# Side-chain swaps in a minibinder against a Fromanvirus DUF6378 protein

The target was the DUF6378 domain-containing protein from Fromanvirus.

Target sequence: MTTSTKETTMSESILEEAQRLIHGERNKNYGHPRENFADIAALYSGYLGQPISDIDVANLMILMKIARVKGTGYHRDSFTDIAGYAGCVERIYEEPVPETMLVAGYVAPEQGTT

Starting binder sequence: NKEEKREFLASVLIKYRDRGLINDPKILEMAENGTAEEVEKAAKRVSRKLLLKKAKEVSDEGPLIKLISRLKEEDQ

All structures and binding outcomes described here were computed by a prediction model, and none was measured.

## S47->A

With S47->A in helix 3, the binder scored far below the starting design. The serine had rested against target G46 and Y47 and hydrogen-bonded to the Y47 backbone. The alanine variant could not be placed with confidence, which suggested that the hydroxyl mattered at this close approach. The starting design remained the incumbent.

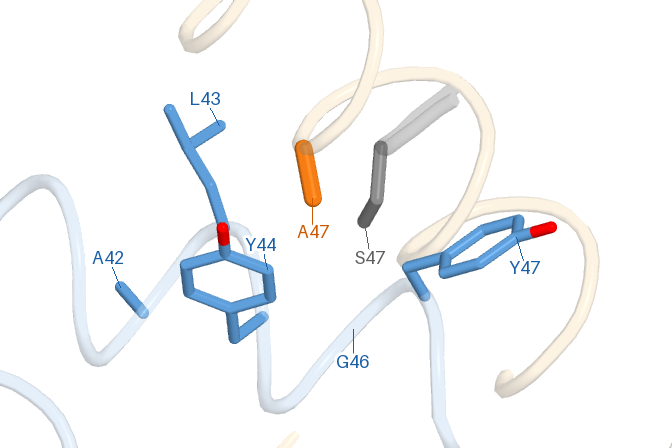
S47->A laid onto the earlier pose, with the old side chain gray, the new one orange, and target residues including G46 and Y47 blue. Throughout, dashed lines are the polar contacts of just the one model drawn; the description keeps to bonds found in a majority of the models.

## L67->V/E73->K

The helix 4 swaps L67->V/E73->K scored about level with the incumbent. Neither original residue had held a steady contact with the target. The pose shifted, but binder V67 only grazed target M64 and K73 found no lasting partner, so the pair was not kept.

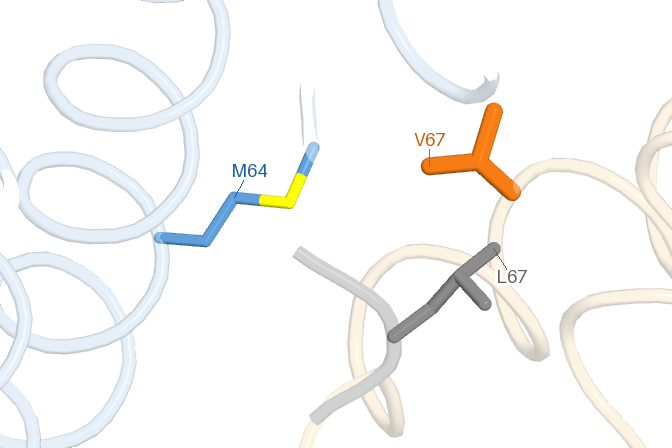
L67->V near target M64, with the old binder laid onto the new pose.

## V58->D/S59->P

V58->D/S59->P, in the loop before helix 4, made the design more likely to bind, by the model. The new residues made only light contact, both with target Y30 and D58 also with I40. However, the pose shifted and their neighbours engaged: binder D60 packed against and hydrogen-bonded to target Y30, and binder E61 formed a salt bridge with target R26. Proline restricts the backbone and may have helped arrange the loop, though neither swap was tested alone. This variant became the incumbent.

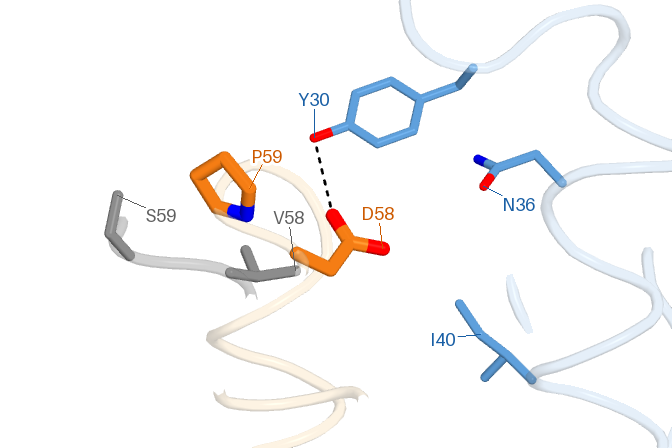
V58->D/S59->P near target Y30, N36 and I40, with the old binder laid onto the new pose.

## Y16->L

Y16->L in helix 1 was predicted to boost binding. The tyrosine had touched target A42 and L43 and hydrogen-bonded to the A42 backbone, whereas leucine kept only the L43 contact. Elsewhere, binder K44 gained a backbone-to-backbone hydrogen bond with target G46, and binder S47 reached target L43. The smaller side chain probably let helix 3 settle closer. The swap was carried forward.

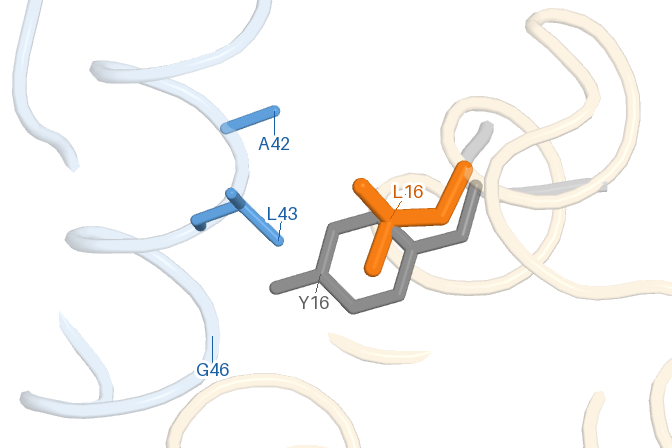
Y16->L beside target A42, L43 and G46.

## L16->F/I65->K

Combining L16->F in helix 1 with I65->K in helix 4 gave a variant inferior to the incumbent by the score. Phenylalanine touched target A42 as well as L43, but lysine lost the isoleucine's packing on target I40 and its backbone hydrogen bond to Y44. In the shifted pose, binder L67 met target Y44, while binder L21, L51 and D58 lost contacts. Either added bulk at 16 or a charge facing a nonpolar surface at 65 could have been responsible.

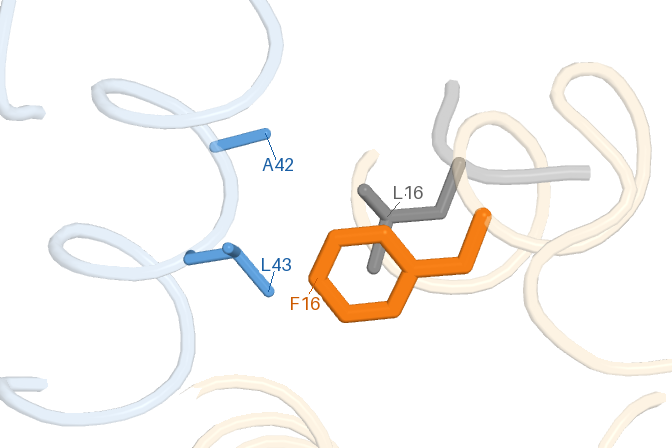
L16->F beside target A42 and L43.

## F8->H/K54->L

The model rated F8->H/K54->L far less likely to bind than the incumbent. Binder F8 in helix 1 had lain across target S45, Q50 and P51, and K54 in helix 3 had leaned on target I40. No reliable pose emerged. A smaller, more polar ring may have covered the F8 patch poorly, but its effect could not be separated from the loss of the lysine.

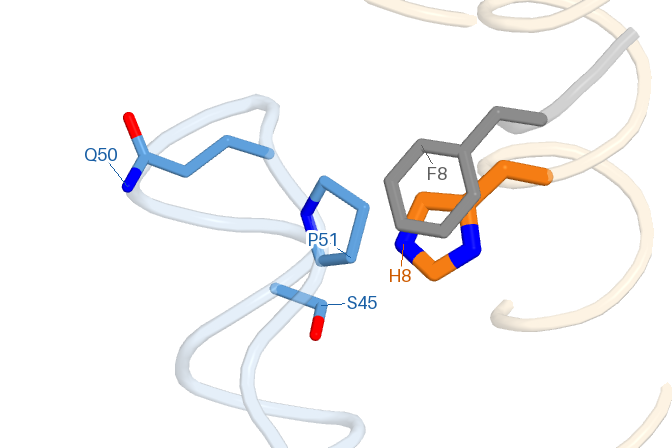
F8->H with target S45, Q50 and P51.

## R48->F/E73->F

R48->F/E73->F, in helices 3 and 4, scored below the incumbent. Binder F48 lay against target Y47 as the arginine had, while F73 lost the glutamate's faint contact with that residue. Binder R19 gained a salt bridge to target E35, but binder D58 and D60 both lost hydrogen bonds to target Y30. The added rings apparently offered nothing to offset a loosened loop.

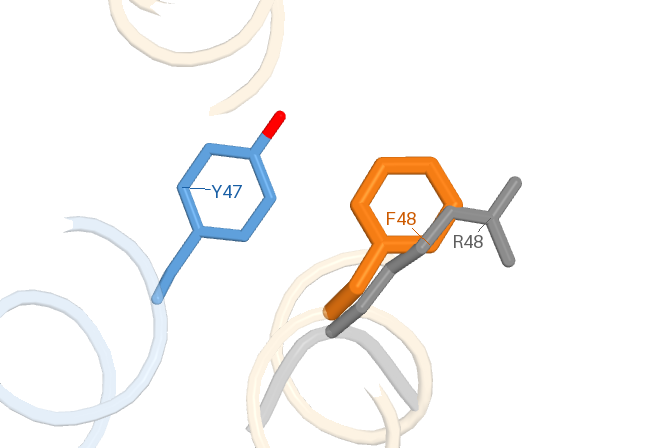
R48->F against target Y47.

## S47->D

S47->D was predicted to diminish binding sharply. In the incumbent, this helix 3 serine was tucked against target L43, G46 and Y47, and with aspartate the model found no convincing arrangement. Burying a carboxylate in such a snug, uncharged spot would probably be costly.

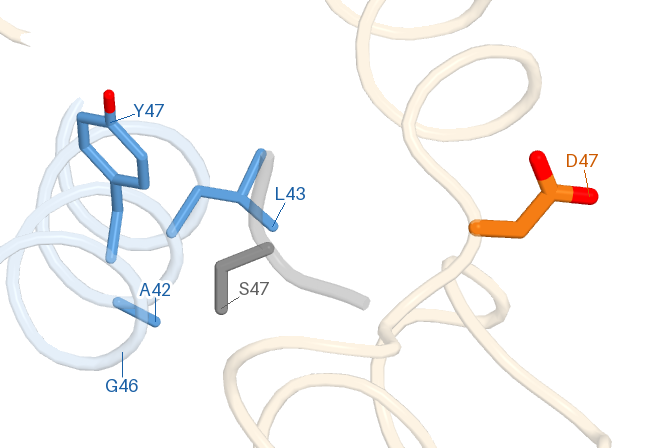
S47->D laid onto the earlier pose, with target A42, L43, G46 and Y47.

## K54->S/E73->L

By the score, K54->S/E73->L was inferior to the incumbent. Serine in helix 3 gave up the lysine's contact with target I40, plausibly for lack of reach, and leucine in helix 4 made no steady contact. As the pose moved, binder R19 met target D39 and binder L64 met target Y44, but the loop aspartates again lost hydrogen bonds to target Y30.

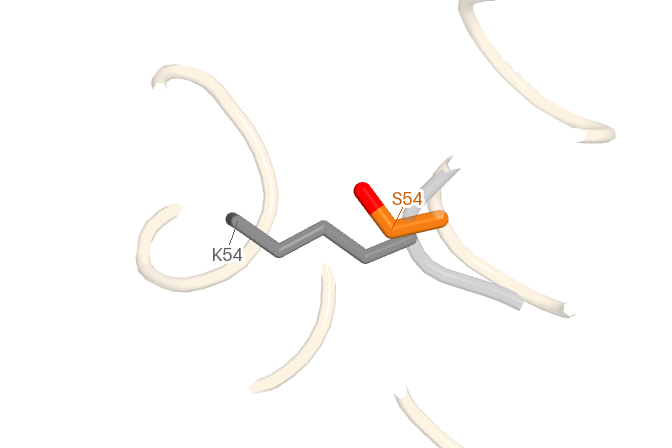
K54->S, with the old binder laid onto the new pose and no target residue near enough to draw.

## K5->R

K5->R in helix 1 left predicted binding essentially unchanged. Lysine had rested on target G49, which arginine only brushed. This peripheral position seemed to accept either long, positive side chain, and the incumbent kept its lysine.

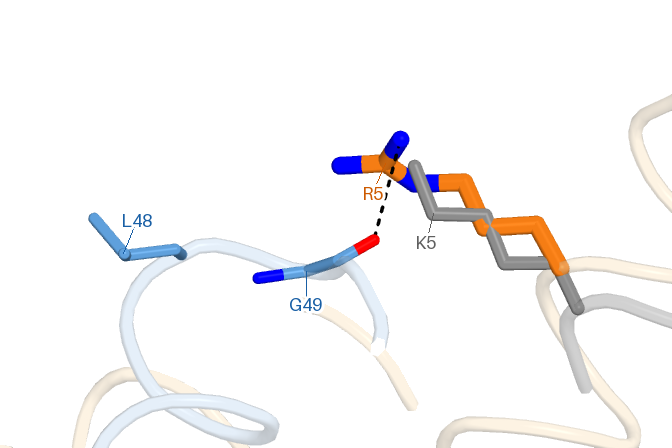
K5->R near target L48 and G49.

## L51->A/S69->I

L51->A in helix 3 with S69->I in helix 4 scored far above the incumbent. Binder L51 had touched target L43, Y44 and Y47, and alanine retained only L43. Binder I69 preserved the backbone hydrogen bond to target Y47 and added packing against that residue.

Elsewhere, binder V12 reached target A42, binder E73 hydrogen-bonded to target Y47, and binder I65 traded its backbone hydrogen bond to target Y44 for packing. Trimming one helix while enlarging the other may have seated the two target tyrosines better against helix 4, although the credit belonged to the pair. Both swaps entered the incumbent.

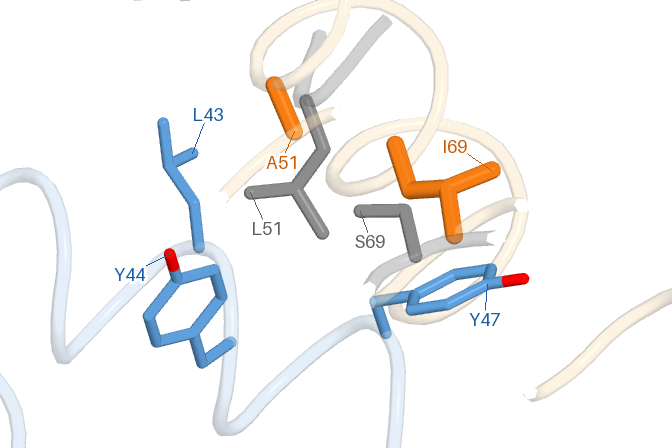
L51->A/S69->I around target L43, Y44 and Y47.

## D60->G

The loop swap D60->G left the design less likely to bind, by the model. Aspartate had made a salt bridge with target R26 and had both packed on and hydrogen-bonded to target Y30. Glycine kept only the backbone hydrogen bond to Y30. A new contact between binder P63 and target M64 apparently could not replace the lost side chain.

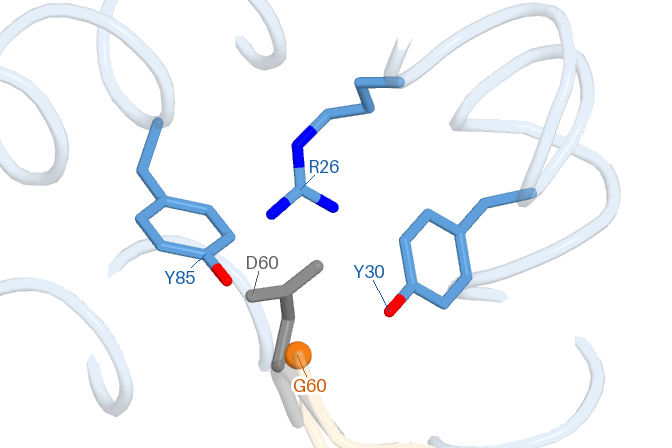
D60->G with target R26, Y30 and Y85.

## L64->M/E73->Y

L64->M/E73->Y, both in helix 4, was far inferior to the incumbent by the score. Methionine retained the leucine's contacts with target L60, M61 and M64, adding packing and a backbone hydrogen bond to Y44. Tyrosine merely skimmed target Y47, where glutamate had packed and hydrogen-bonded. Binder V12 also came away from target A42, and binder I68 from target L48. These mixed changes did not fully explain so large a drop.

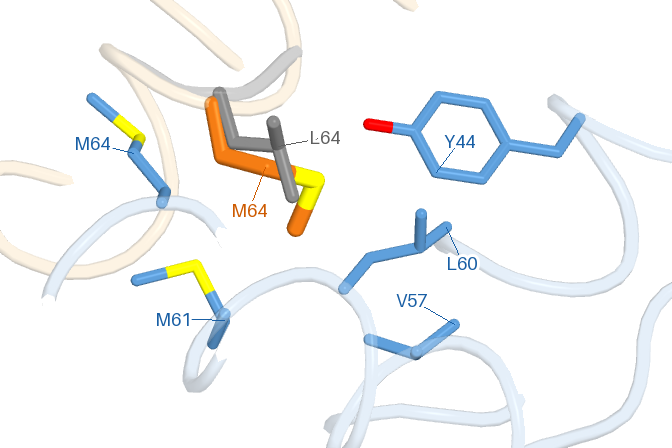
Binder L64->M among target Y44, V57, L60, M61 and M64.

## K72->Y

With K72->Y in helix 4, the variant scored on a par with the incumbent and was not adopted. Both side chains lay against target Y47 and L48, suggesting that the lysine's hydrocarbon stem already supplied what a ring could offer there.

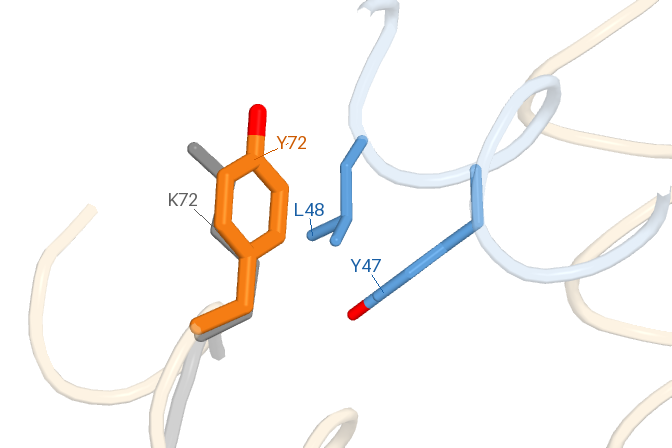
K72->Y against target Y47 and L48.

## S47->W/K72->V

A large fall in binding was predicted for S47->W/K72->V. Binder S47 had fitted against target L43, G46 and Y47, and binder K72 against target Y47 and L48. The variant had no dependable pose. Crowding by tryptophan was the likelier cause, given the earlier sensitivity of position 47, but the shorter valine may have contributed.

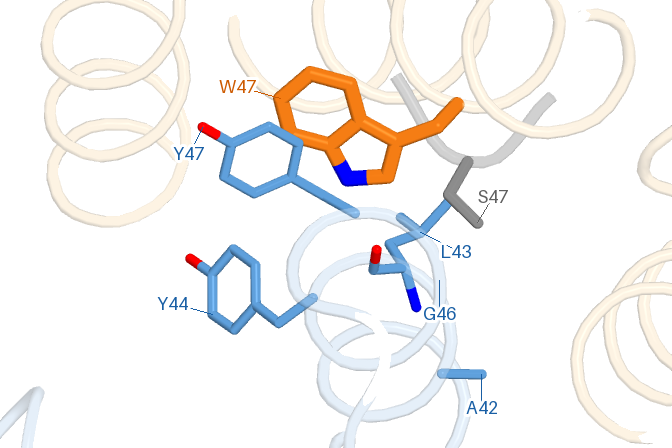
S47->W with target A42, L43, Y44, G46 and Y47.

## S47->D with A51 and I69 present

Tried again on the current incumbent, S47->D scored far below it. The serine's contacts with target L43, G46 and Y47 once more gave way to an uncertain placement. Shrinking nearby binder residue 51 had evidently not made this site hospitable to a charge.

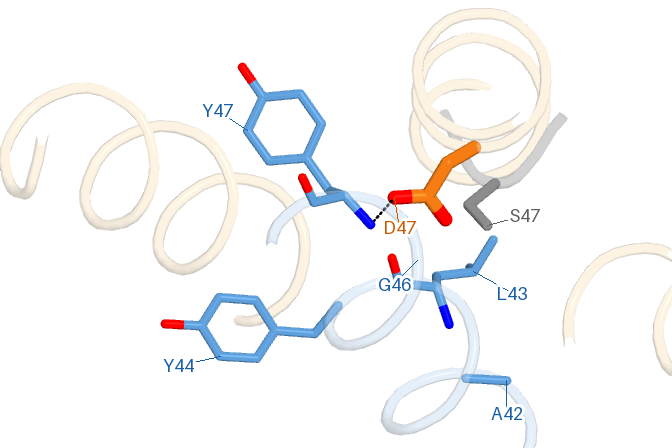
S47->D amid target A42, L43, Y44, G46 and Y47.

## L9->R/L21->Y

L9->R in helix 1 and L21->Y in the following loop together diminished predicted binding. Arginine weakened the contact with target G49, while tyrosine kept the packing on target D39 and added a hydrogen bond. Binder K54, L64 and I65 gained contacts, but binder K5 left target G49, and binder K44 and I69 lost backbone hydrogen bonds to target G46 and Y47, respectively. The losses around the end of that target helix seemed to outweigh the gains.

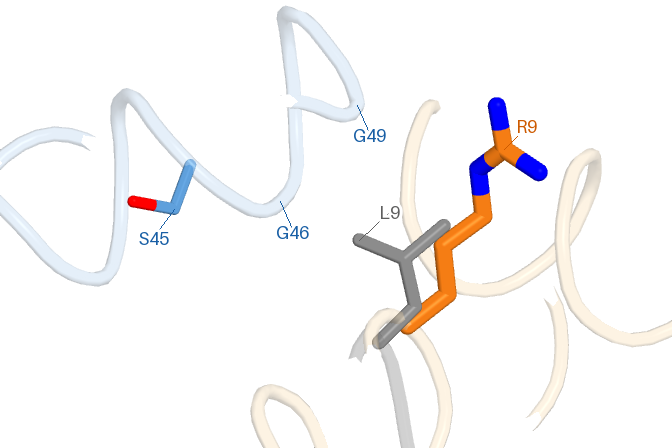
L9->R near target S45, G46 and G49.

## F8->D/I68->K

F8->D/I68->K, in helices 1 and 4, was far less likely to bind than the incumbent, by the model. Binder F8 had covered target S45, Q50 and P51, and binder I68 had sat against target Y44 and L48. The variant could not be positioned reliably. Each swap put a charge where a hydrophobic side chain had packed, so either could have done the damage.

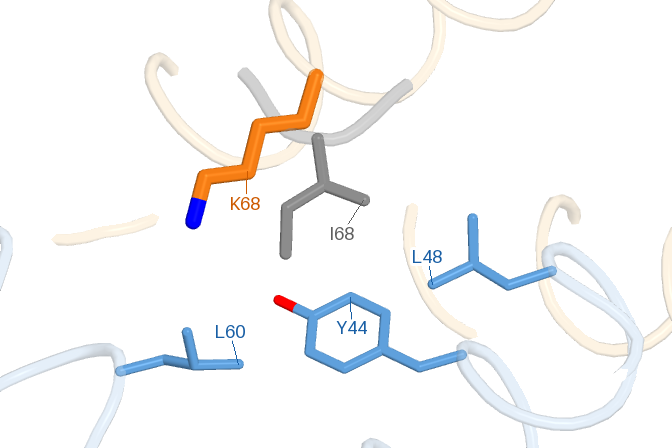
I68->K laid onto the earlier pose, with target Y44, L48 and L60.

## The resulting design and the target's preferences

The best design carried Y16->L/L51->A/V58->D/S59->P/S69->I. It scored far above the start, with a confidently predicted interface.

Final binder sequence: NKEEKREFLASVLIKLRDRGLINDPKILEMAENGTAEEVEKAAKRVSRKLALKKAKEDPDEGPLIKLIIRLKEEDQ

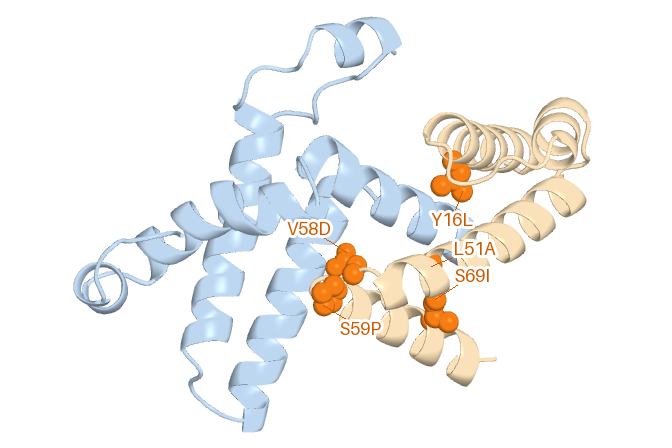
The final complex, with the target pale blue, the binder pale orange and the side chains that differ from the start shown as orange spheres.

The predictions favored a close, largely nonpolar fit around target L43, Y44, Y47 and L48. On the binder, that meant leucine over tyrosine at 16, a small A51 paired with I69, and hydrophobic I65 and I68, with L64 reaching target L60, M61 and M64. Binder position 47 appeared to need a small, neutral, polar side chain, since alanine, aspartate and, in a double swap, tryptophan all scored far below serine. In helix 1, the model preferred designs that kept F8 over target S45, Q50 and P51, and L9 on target G49.

Polar contacts completed the favored interface: binder D58 and D60 on target Y30, binder D60 and E61 on target R26, and binder E73 on target Y47. Binder positions 5 and 72 each tolerated a single swap without benefit. The predictions argued against charge or bulk at 47 and against removing the D60 side chain. Less directly, through paired swaps, they also disfavored polar or charged replacements at binder positions 8, 9, 65 and 68, and changes that loosened the acidic loop from target Y30.